Mutations at the interface of a nanobody and a TNase-like protein

The starting design was a 117-residue nanobody (VHH), modelled against one face of a TNase-like domain-containing protein from Oscillatoriales, with its CDR loops resting largely on helices. Every structure and outcome here reflects a computational prediction, not a laboratory measurement. Residues are numbered sequentially along each chain, without an antibody numbering scheme.

Target sequence: MKMKVAFITDGDTIGVICPSQFEGNKRLRLVGIDCPERKSVEGQIARDYTYSLCPPNQEIKVVLVTGDRHWGRLVGAVYIEEGIYVNELIVSAGWARAVPEFQIQTPQWERIVKAEEWAKRRKLGIWAEGANSRGSQYK

Starting nanobody: QVQLQESGGGLVQPGGSLRLSCAASGFTLDDRVLRWYRQAPGEEREFVAFISNSYGVTNYADSVKGRFTISRDNGKNTLYLQMNSLKPEDTAVYFCVAYLPGGGKSWGQGTQVTVSS

Predicted structure:
């Protein structure tokens, strides 16, 4: 389903526009991943990373979670192109954890797991030594 | 202060190659999403290429797939665009773009590429 990004709330939550389906903006939660809390330093960096992938006005493809009948809050997988999986890229940068409890609902779950292993092995983002003491600096 | 400076443009014959550079200062390119755009006279800026963090996912506009390659050298804090098999329709000013902390973005000043016999 095609949508447009309106704004970025935090690393795993964005505002979207889809006039063919609903009026105004709706919140979309990125399925299967979990970013640091938005008030933390790491959460602010995660938000900025998500912004860099899908800034306002970016056209996106959304695969909604089964049973999303409540157009007030959406949950889904986000792609900026076929094969460019936003949920995966946030995890690959070390700015989200995989959430195994959502494996069945998460498209291409193995890509999420592989991306998390990549980030851990390279000690990126939340996996870095002393990550909670890094402040806002970004290497 | 974040700054981006493109270079490497010029005049080239059809079928030729150029390598564009985008040097960043005031921030590091590590783990940032980076893009190239281009703008031909009288047209809007159009997407050319995307590169993710060190994970290395890339994407290209259909018009340049197979001919252009985006890359980065974090040691030199520089983004590159290798352009092969250039065509007259590739004539444009090429810009690099970085997205900053806090949701802002920075554009370079652009470098002219002209493909003409």
């Amino acid at each position: 389903m095609k949508m447009k990004v309106a704004f970025i709330t935090d690393g795993d939550t964005i505002g979207v526009i889809c006039p063919s389906q609903f009026e105004g903006n709706k919140r979309l939660r990125l399925v299967g991943i979990d970013c640091p809390e938005r008030k933390s330093v790491e959460g602010q960096i995660a938000r900025d990373y998500t912004y860099s992938l899908c800034p306002p006005n970016q056209e996106i493809k959304v695969v909604l979670v089964t049973g999303d009948r409540h157009w007030g809050r959406l949950v889904g997988a986000v792609y900026i192109e076929e094969g460019i999986y936003v949920n995966e890229l946030i995890v690959s940068a070390g700015w989200a954890r995989a959430v195994p409890e959502f494996q069945i609902q998460t498209p291409q779950w193995e890509r999420i797991v592989k991306a998390e292993e990549w980030a851990k092995r390279r000690k990126l983002g939340i996996w870095a030594e002393g990550a909670n003491s890094r402040g806002s600096q970004y290497k | 202060q974040v700054q981006l400076q493109e270079s490497g443009g010029g005049l080239v014959q059809p079928g030729g190659s150029l390598r564009l550079s985008c040097a960043a200062s005031g921030f590091t390119l590590d783990d940032r999403v980076l893009r190239w755009y281009r703008q031909a006279p009288g047209e809007e800026r159009e997407f050319v290429a995307f590169i993710s963090n060190s994970y290395g996912v890339t994407n290209y506009a259909d018009s340049v797939k197979g001919r252009f390659t985006i890359s980065r050298d974090n040691g030199k804090n520089t983004l590159y665009l290798q352009m092969n098999s250039l065509k007259p329709e590739d004539t444009a000013v090429y810009f690099c773009v970085a997205y900053l902390p806090g949701g802002g973005k920075s554009w370079g000043q652009g470098t002219q590429v002209t493909v003409s016999s």

In CDR1, Val33 lay against target Tyr49 and Leu53, and Arg35 hydrogen-bonded to the target backbone at Ser52 and Leu53. In CDR2, Phe50 covered a hydrophobic patch of target Leu53, Ile84 and Leu89, while Tyr55 reached along the helices bearing Glu88 and Trp118. CDR3 met target Asp48, Tyr51, Ser52 and Pro55. Each variant was built from and compared with the parent sequence, the best design up to that point.

The Asn53Phe/Tyr55Ile variant was predicted to bind the target far worse. In CDR2, Asn53 had hydrogen-bonded to the backbone of target Ser92, and Tyr55 had bonded to Glu88 while lying against Leu89, Ser92, Ala115 and Trp118. Neither replacement side chain can make those bonds. The variant could not be placed reliably, so its contacts were unknown.

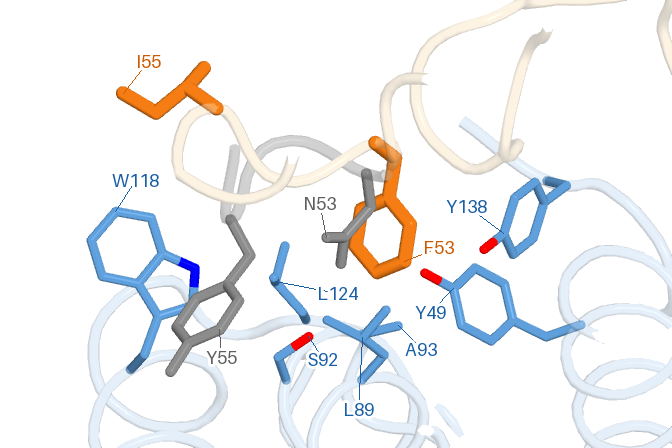
Asn53Phe/Tyr55Ile laid onto the parent pose near target Tyr49, Ser92 and Trp118, with old side chains gray, new ones orange and target residues blue. Dashes in these pictures mark polar contacts in a single prediction; the text goes by what most predictions agree on, which may be fewer bonds.

Predicted affinity for the Arg32Ile/Tyr55Val variant went down sharply, and no dependable pose emerged. Arg32 in CDR1 had made no consistent contact, which left Tyr55 the likelier cause. A short, branched valine would struggle to span the surface that the tyrosine ring covered.

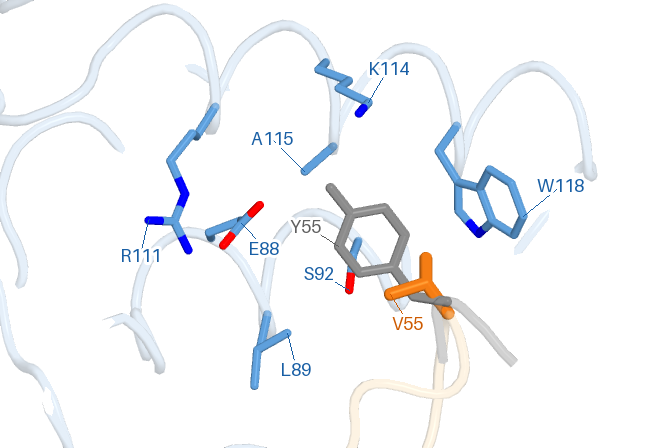
Tyr55Val laid onto the parent pose near target Glu88, Leu89 and Trp118.

With Tyr99Asn/Gly103Pro, the model indicated better binding. At CDR3 position 99, asparagine gave up the contact with target Tyr51, kept Ser52 and Pro55, and added a hydrogen bond to the Ser52 backbone. Pro103 lost the glycine's backbone bond to Tyr51 and stayed off the target, while binder Pro101 came against Asp48. Proline may have stiffened the loop usefully, although the mutations were not separated. This variant became the parent sequence.

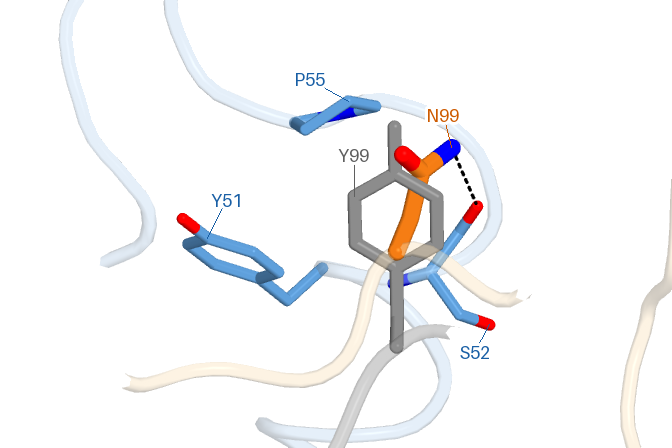
Tyr99Asn beside target Tyr51, Ser52 and Pro55.

Introducing Gly102Phe/Lys105Glu was expected to lower binding. Neither CDR3 residue had engaged the target consistently in the parent, and the replacements only grazed it, Phe102 at Tyr51 and Glu105 at Pro55. These contacts did not explain the decline.

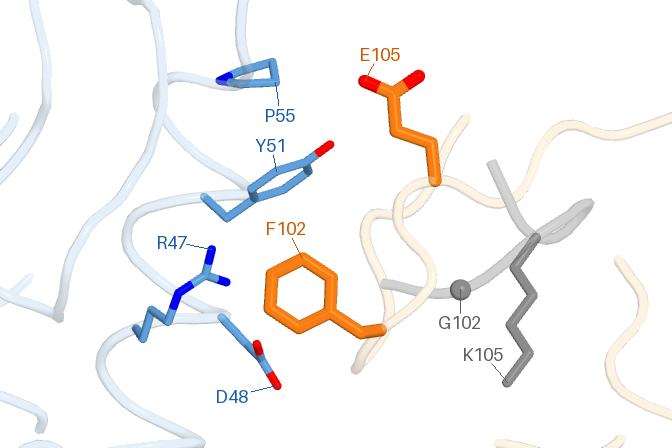
Gly102Phe/Lys105Glu near target Asp48, Tyr51 and Pro55, with the parent laid onto the variant's pose.

For Asn53Asp/Asn99Tyr, the computed effect on affinity was beneficial. Binder Asn53 had by now been resting against target Ala93, whereas Asp53 hydrogen-bonded to Tyr49, whose hydroxyl is a natural partner for a carboxylate. The restored Tyr99 exchanged the asparagine's backbone bond for renewed contact with target Tyr51, alongside Ser52 and Pro55. Either change could have helped. The new parent sequence differed from the start by Asn53Asp/Gly103Pro.

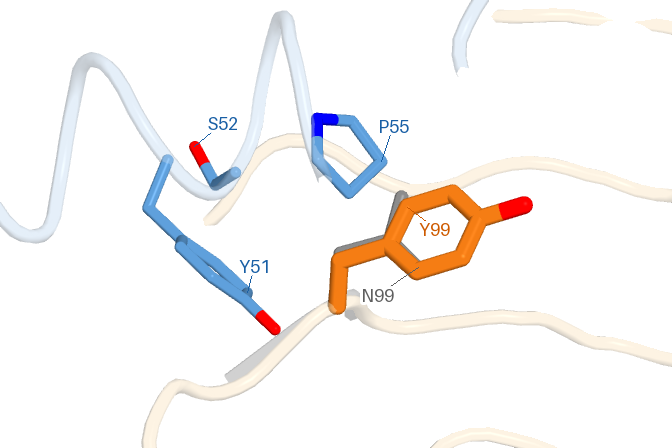
Asn99Tyr beside target Tyr51, Ser52 and Pro55.

Phe50Tyr/Pro101Tyr brought a steep decline in predicted binding and left the pose uncertain. Binder Phe50 had sat against target Leu53, Ile84 and Leu89, and Pro101 against Asp48 and Tyr51. An added hydroxyl may be costly on so hydrophobic a patch, though the CDR3 mutation could also have been responsible.

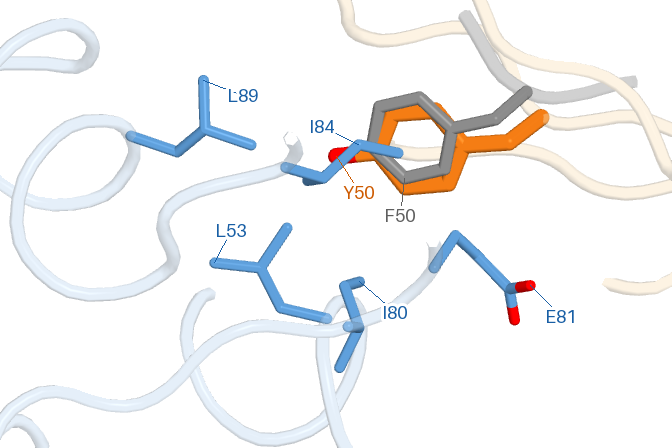
Phe50Tyr near target Leu53, Ile84 and Leu89.

The Arg35His/Tyr55Leu variant bound far worse in the model, which found no convincing placement for it. Besides its backbone hydrogen bonds, binder Arg35 had formed a salt bridge with target Glu81, and the shorter, mostly neutral histidine would be a poor substitute. Leucine at position 55 could not supply the bond to target Glu88, so both sites probably suffered.

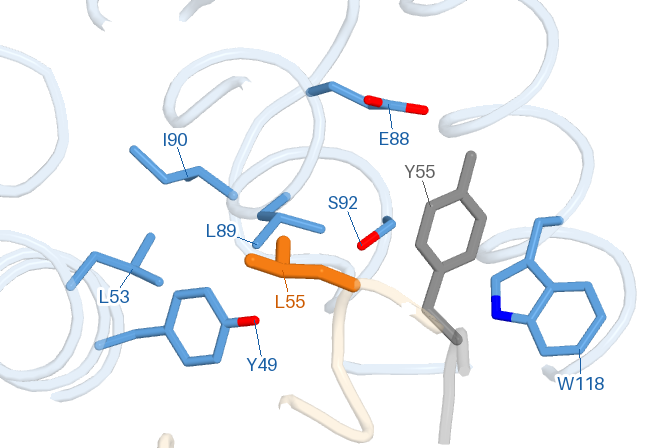
Tyr55Leu laid onto the parent pose near target Glu88, Leu89 and Trp118.

Predicted affinity for the Asp53Asn/Pro101Ile variant fell. Ile101 kept the proline's contacts with target Asp48 and Tyr51, but Asn53 lost the hydrogen bond to Tyr49 and only brushed Tyr49, Ser92 and Ala93. This suggested that the aspartate's charge mattered, although isoleucine may also have altered the loop.

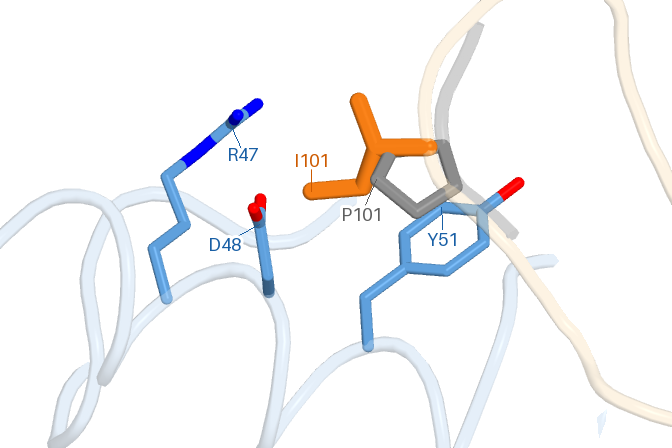
Pro101Ile beside target Arg47, Asp48 and Tyr51.

With Phe50Leu/Ser54Phe, modelled binding was much weaker and no pose could be trusted. Leucine preserved the hydrophobic character of binder position 50 but offered less surface to the patch beneath it. Ser54 in CDR2 had been at the fringe of target Trp118 and Leu124, where a large ring may not have fitted.

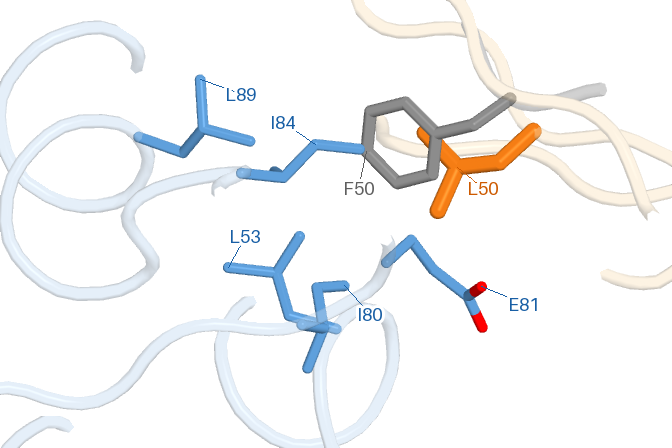
Phe50Leu near target Leu53, Ile84 and Leu89.

Introducing Phe50Met/Tyr99Phe was expected to lower binding greatly. Met50 kept target Ile84 and reached Ile80, but left Leu53 and Leu89. Phe99 retained Pro55 while losing Tyr51 and Ser52, and the salt bridge from binder Arg35 to target Glu81 disappeared. A flexible methionine seemed unable to cover the patch as the flat ring had, though the damage was spread across both sites.

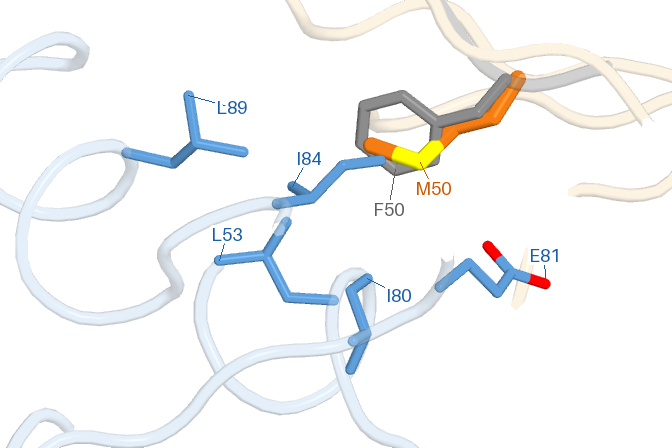
Phe50Met near target Leu53, Ile80, Ile84 and Leu89.

For Asp53Tyr/Tyr99Arg, the computed effect was strongly detrimental. Tyr53 lost the bond to target Tyr49 and found no lasting partner. Arg99 stayed against target Tyr51 and Ser52 but left Pro55, and binder Pro101 came away from Asp48 and Tyr51. A new bond from binder Asn59 to the Glu82 backbone apparently did not compensate.

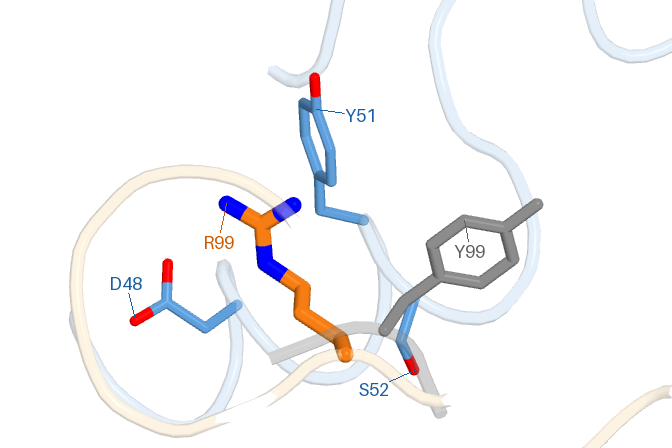
Tyr99Arg near target Asp48, Tyr51 and Ser52, with the parent laid onto the variant's pose.

Asp53Gln/Pro101Val produced a large decline in predicted binding. The longer, neutral Gln53 settled against target Ala93 instead of bonding to Tyr49, while Val101 kept the contacts with Asp48 and Tyr51. As with asparagine, the clearest change was the lost bond, but a cost from the branched residue in CDR3 could not be excluded.

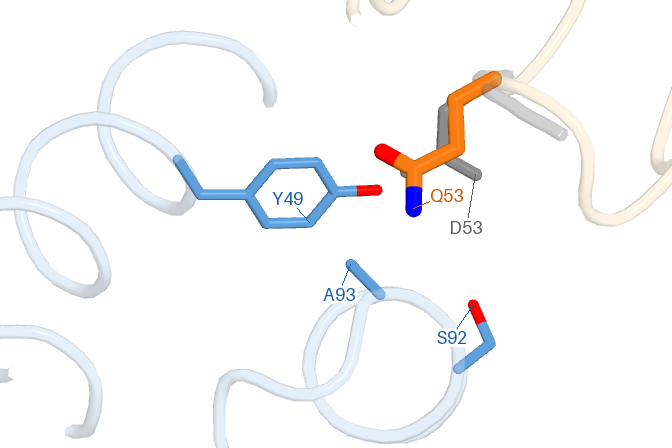
Asp53Gln near target Tyr49, Ser92 and Ala93.

The Pro101Trp/Gly102Phe variant was predicted to bind better. Trp101 kept target Asp48 and Tyr51 and extended to Arg47, plausibly because its broad indole could cover more of that helix. Phe102, like the glycine, made no persistent contact. Tryptophan was therefore the likelier contributor, although it was never tested alone. Both mutations were carried into the parent sequence.

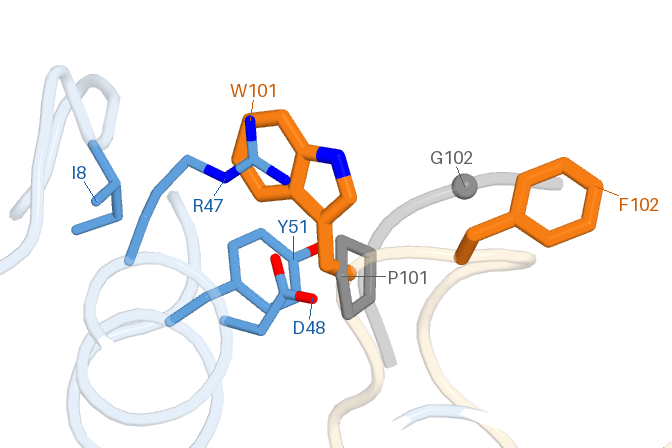
Pro101Trp/Gly102Phe near target Ile8, Arg47, Asp48 and Tyr51.

Predicted affinity for the Asp31Ile/Leu100Tyr variant dropped markedly. In CDR1, Asp31 had skimmed target Tyr49 and Gln137, and Ile31 skimmed only Tyr49. In CDR3, Tyr100 added a faint contact with target Asp48 to the leucine's faint one with Tyr51. Other contacts actually appeared, including a salt bridge from binder Arg32 to Asp48, so the interface offered no clear explanation.

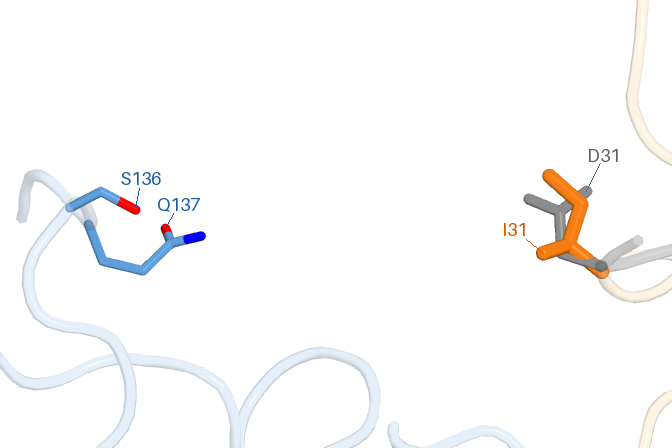
Asp31Ile near target Ser136 and Gln137.

With Phe27Gln/Tyr99Phe, the model indicated weaker binding. CDR1 position 27 stayed clear of the target with either residue, while Phe99 kept target Ser52 and Pro55 but again lost Tyr51. The tyrosine hydroxyl may help to seat the ring, although removing Phe27 could also have disturbed CDR1 from within.

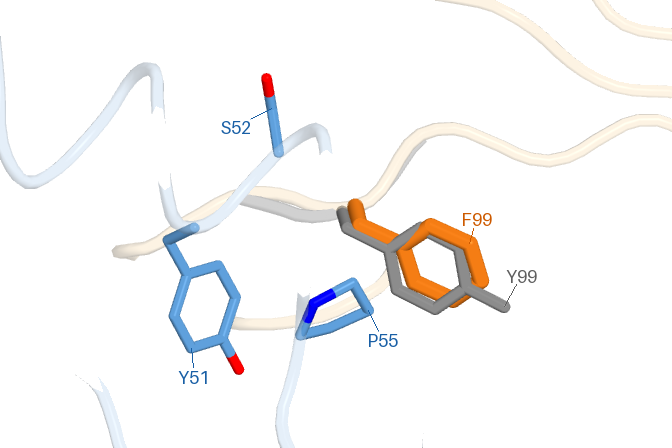
Tyr99Phe beside target Tyr51, Ser52 and Pro55.

Introducing Asp31Gln/Tyr55Gln was expected to reduce binding substantially. Gln31 remained peripheral, just reaching target Tyr49 and Leu124. Gln55 hydrogen-bonded to target Ser92 and still met Trp118, but lost Glu88 and Ala115. Polarity alone thus seemed no better a substitute for tyrosine than the aliphatic side chains had been.

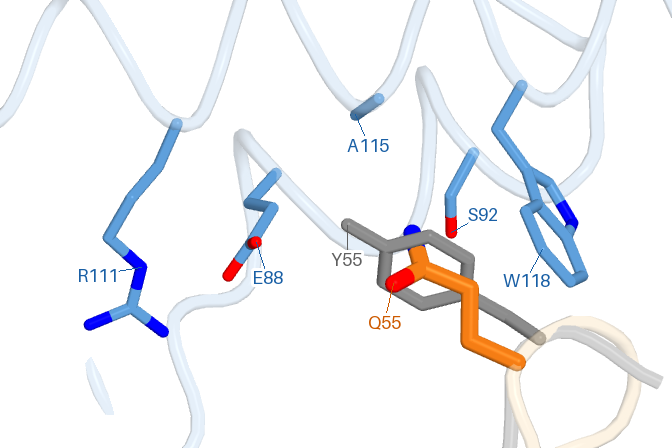
Tyr55Gln near target Glu88, Ser92, Ala115 and Trp118.

For Asp53His/Asn59Ile, the computed effect was highly unfavorable. His53 kept a hydrogen bond to target Tyr49, added bonds to Ser92 and touched Ala93. In CDR2, Ile59 stayed against target Ile84 but lost the asparagine's bonds to the backbone of Glu81 and Glu82. That loss, or the missing charge at position 53, may have outweighed the added contacts.

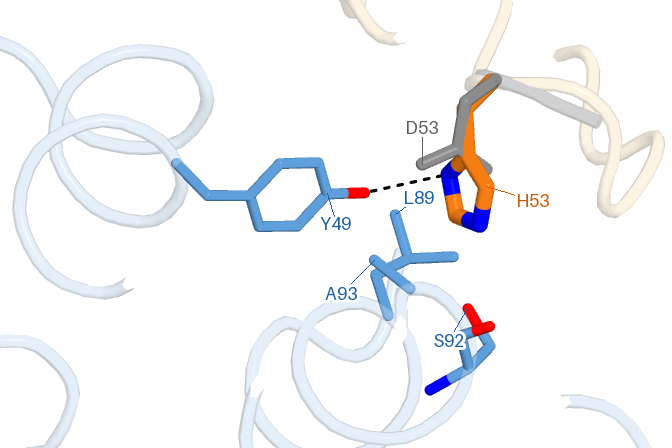
Asp53His near target Tyr49, Ser92 and Ala93.

The best design overall carried Asn53Asp/Pro101Trp/Gly102Phe/Gly103Pro. It was predicted to bind far better than the starting nanobody, and its interface was modelled with confidence.

Final nanobody: QVQLQESGGGLVQPGGSLRLSCAASGFTLDDRVLRWYRQAPGEEREFVAFISDSYGVTNYADSVKGRFTISRDNGKNTLYLQMNSLKPEDTAVYFCVAYLWFPGKSWGQGTQVTVSS

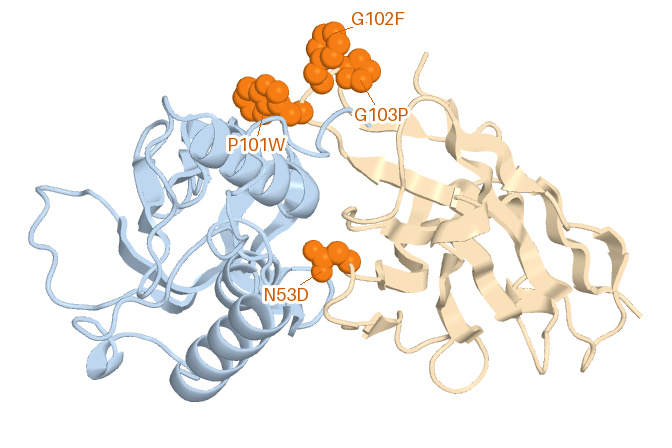
The final complex, with the target pale blue, the binder pale orange and side chains that differ from the start as orange spheres.

Taken together, the predictions favored well-fitted aromatic side chains on this target. These were binder Phe50 on the hydrophobic patch of Leu53, Ile84 and Leu89, Tyr55 between Glu88 and Trp118, Tyr99 across Tyr51, Ser52 and Pro55, and Trp101 along Arg47, Asp48 and Tyr51. Binder Val33 and Val57 supplied smaller hydrophobic contacts, and framework Phe47 rested against target Glu81.

Among polar residues, the models favored a short acid at binder position 53 for target Tyr49, a long cation at 35 for Glu81 and the nearby backbone, and an amide at 59 for the backbone of Glu81 and Glu82. Phe102 and Pro103 were retained without direct contacts and may have acted through loop shape. Framework Asp62 remained close to the like-charged target Glu82, a possible repulsion that was never tested.

The predictions argued against replacing Phe50 or Tyr55, even conservatively, against neutral residues in place of Asp53, and against phenylalanine or arginine at 99. Because every variant carried two mutations, these preferences remained inferences. Additional contacts were not sufficient in themselves, and the modelled gains came while the aromatic residues of CDR2 were left intact.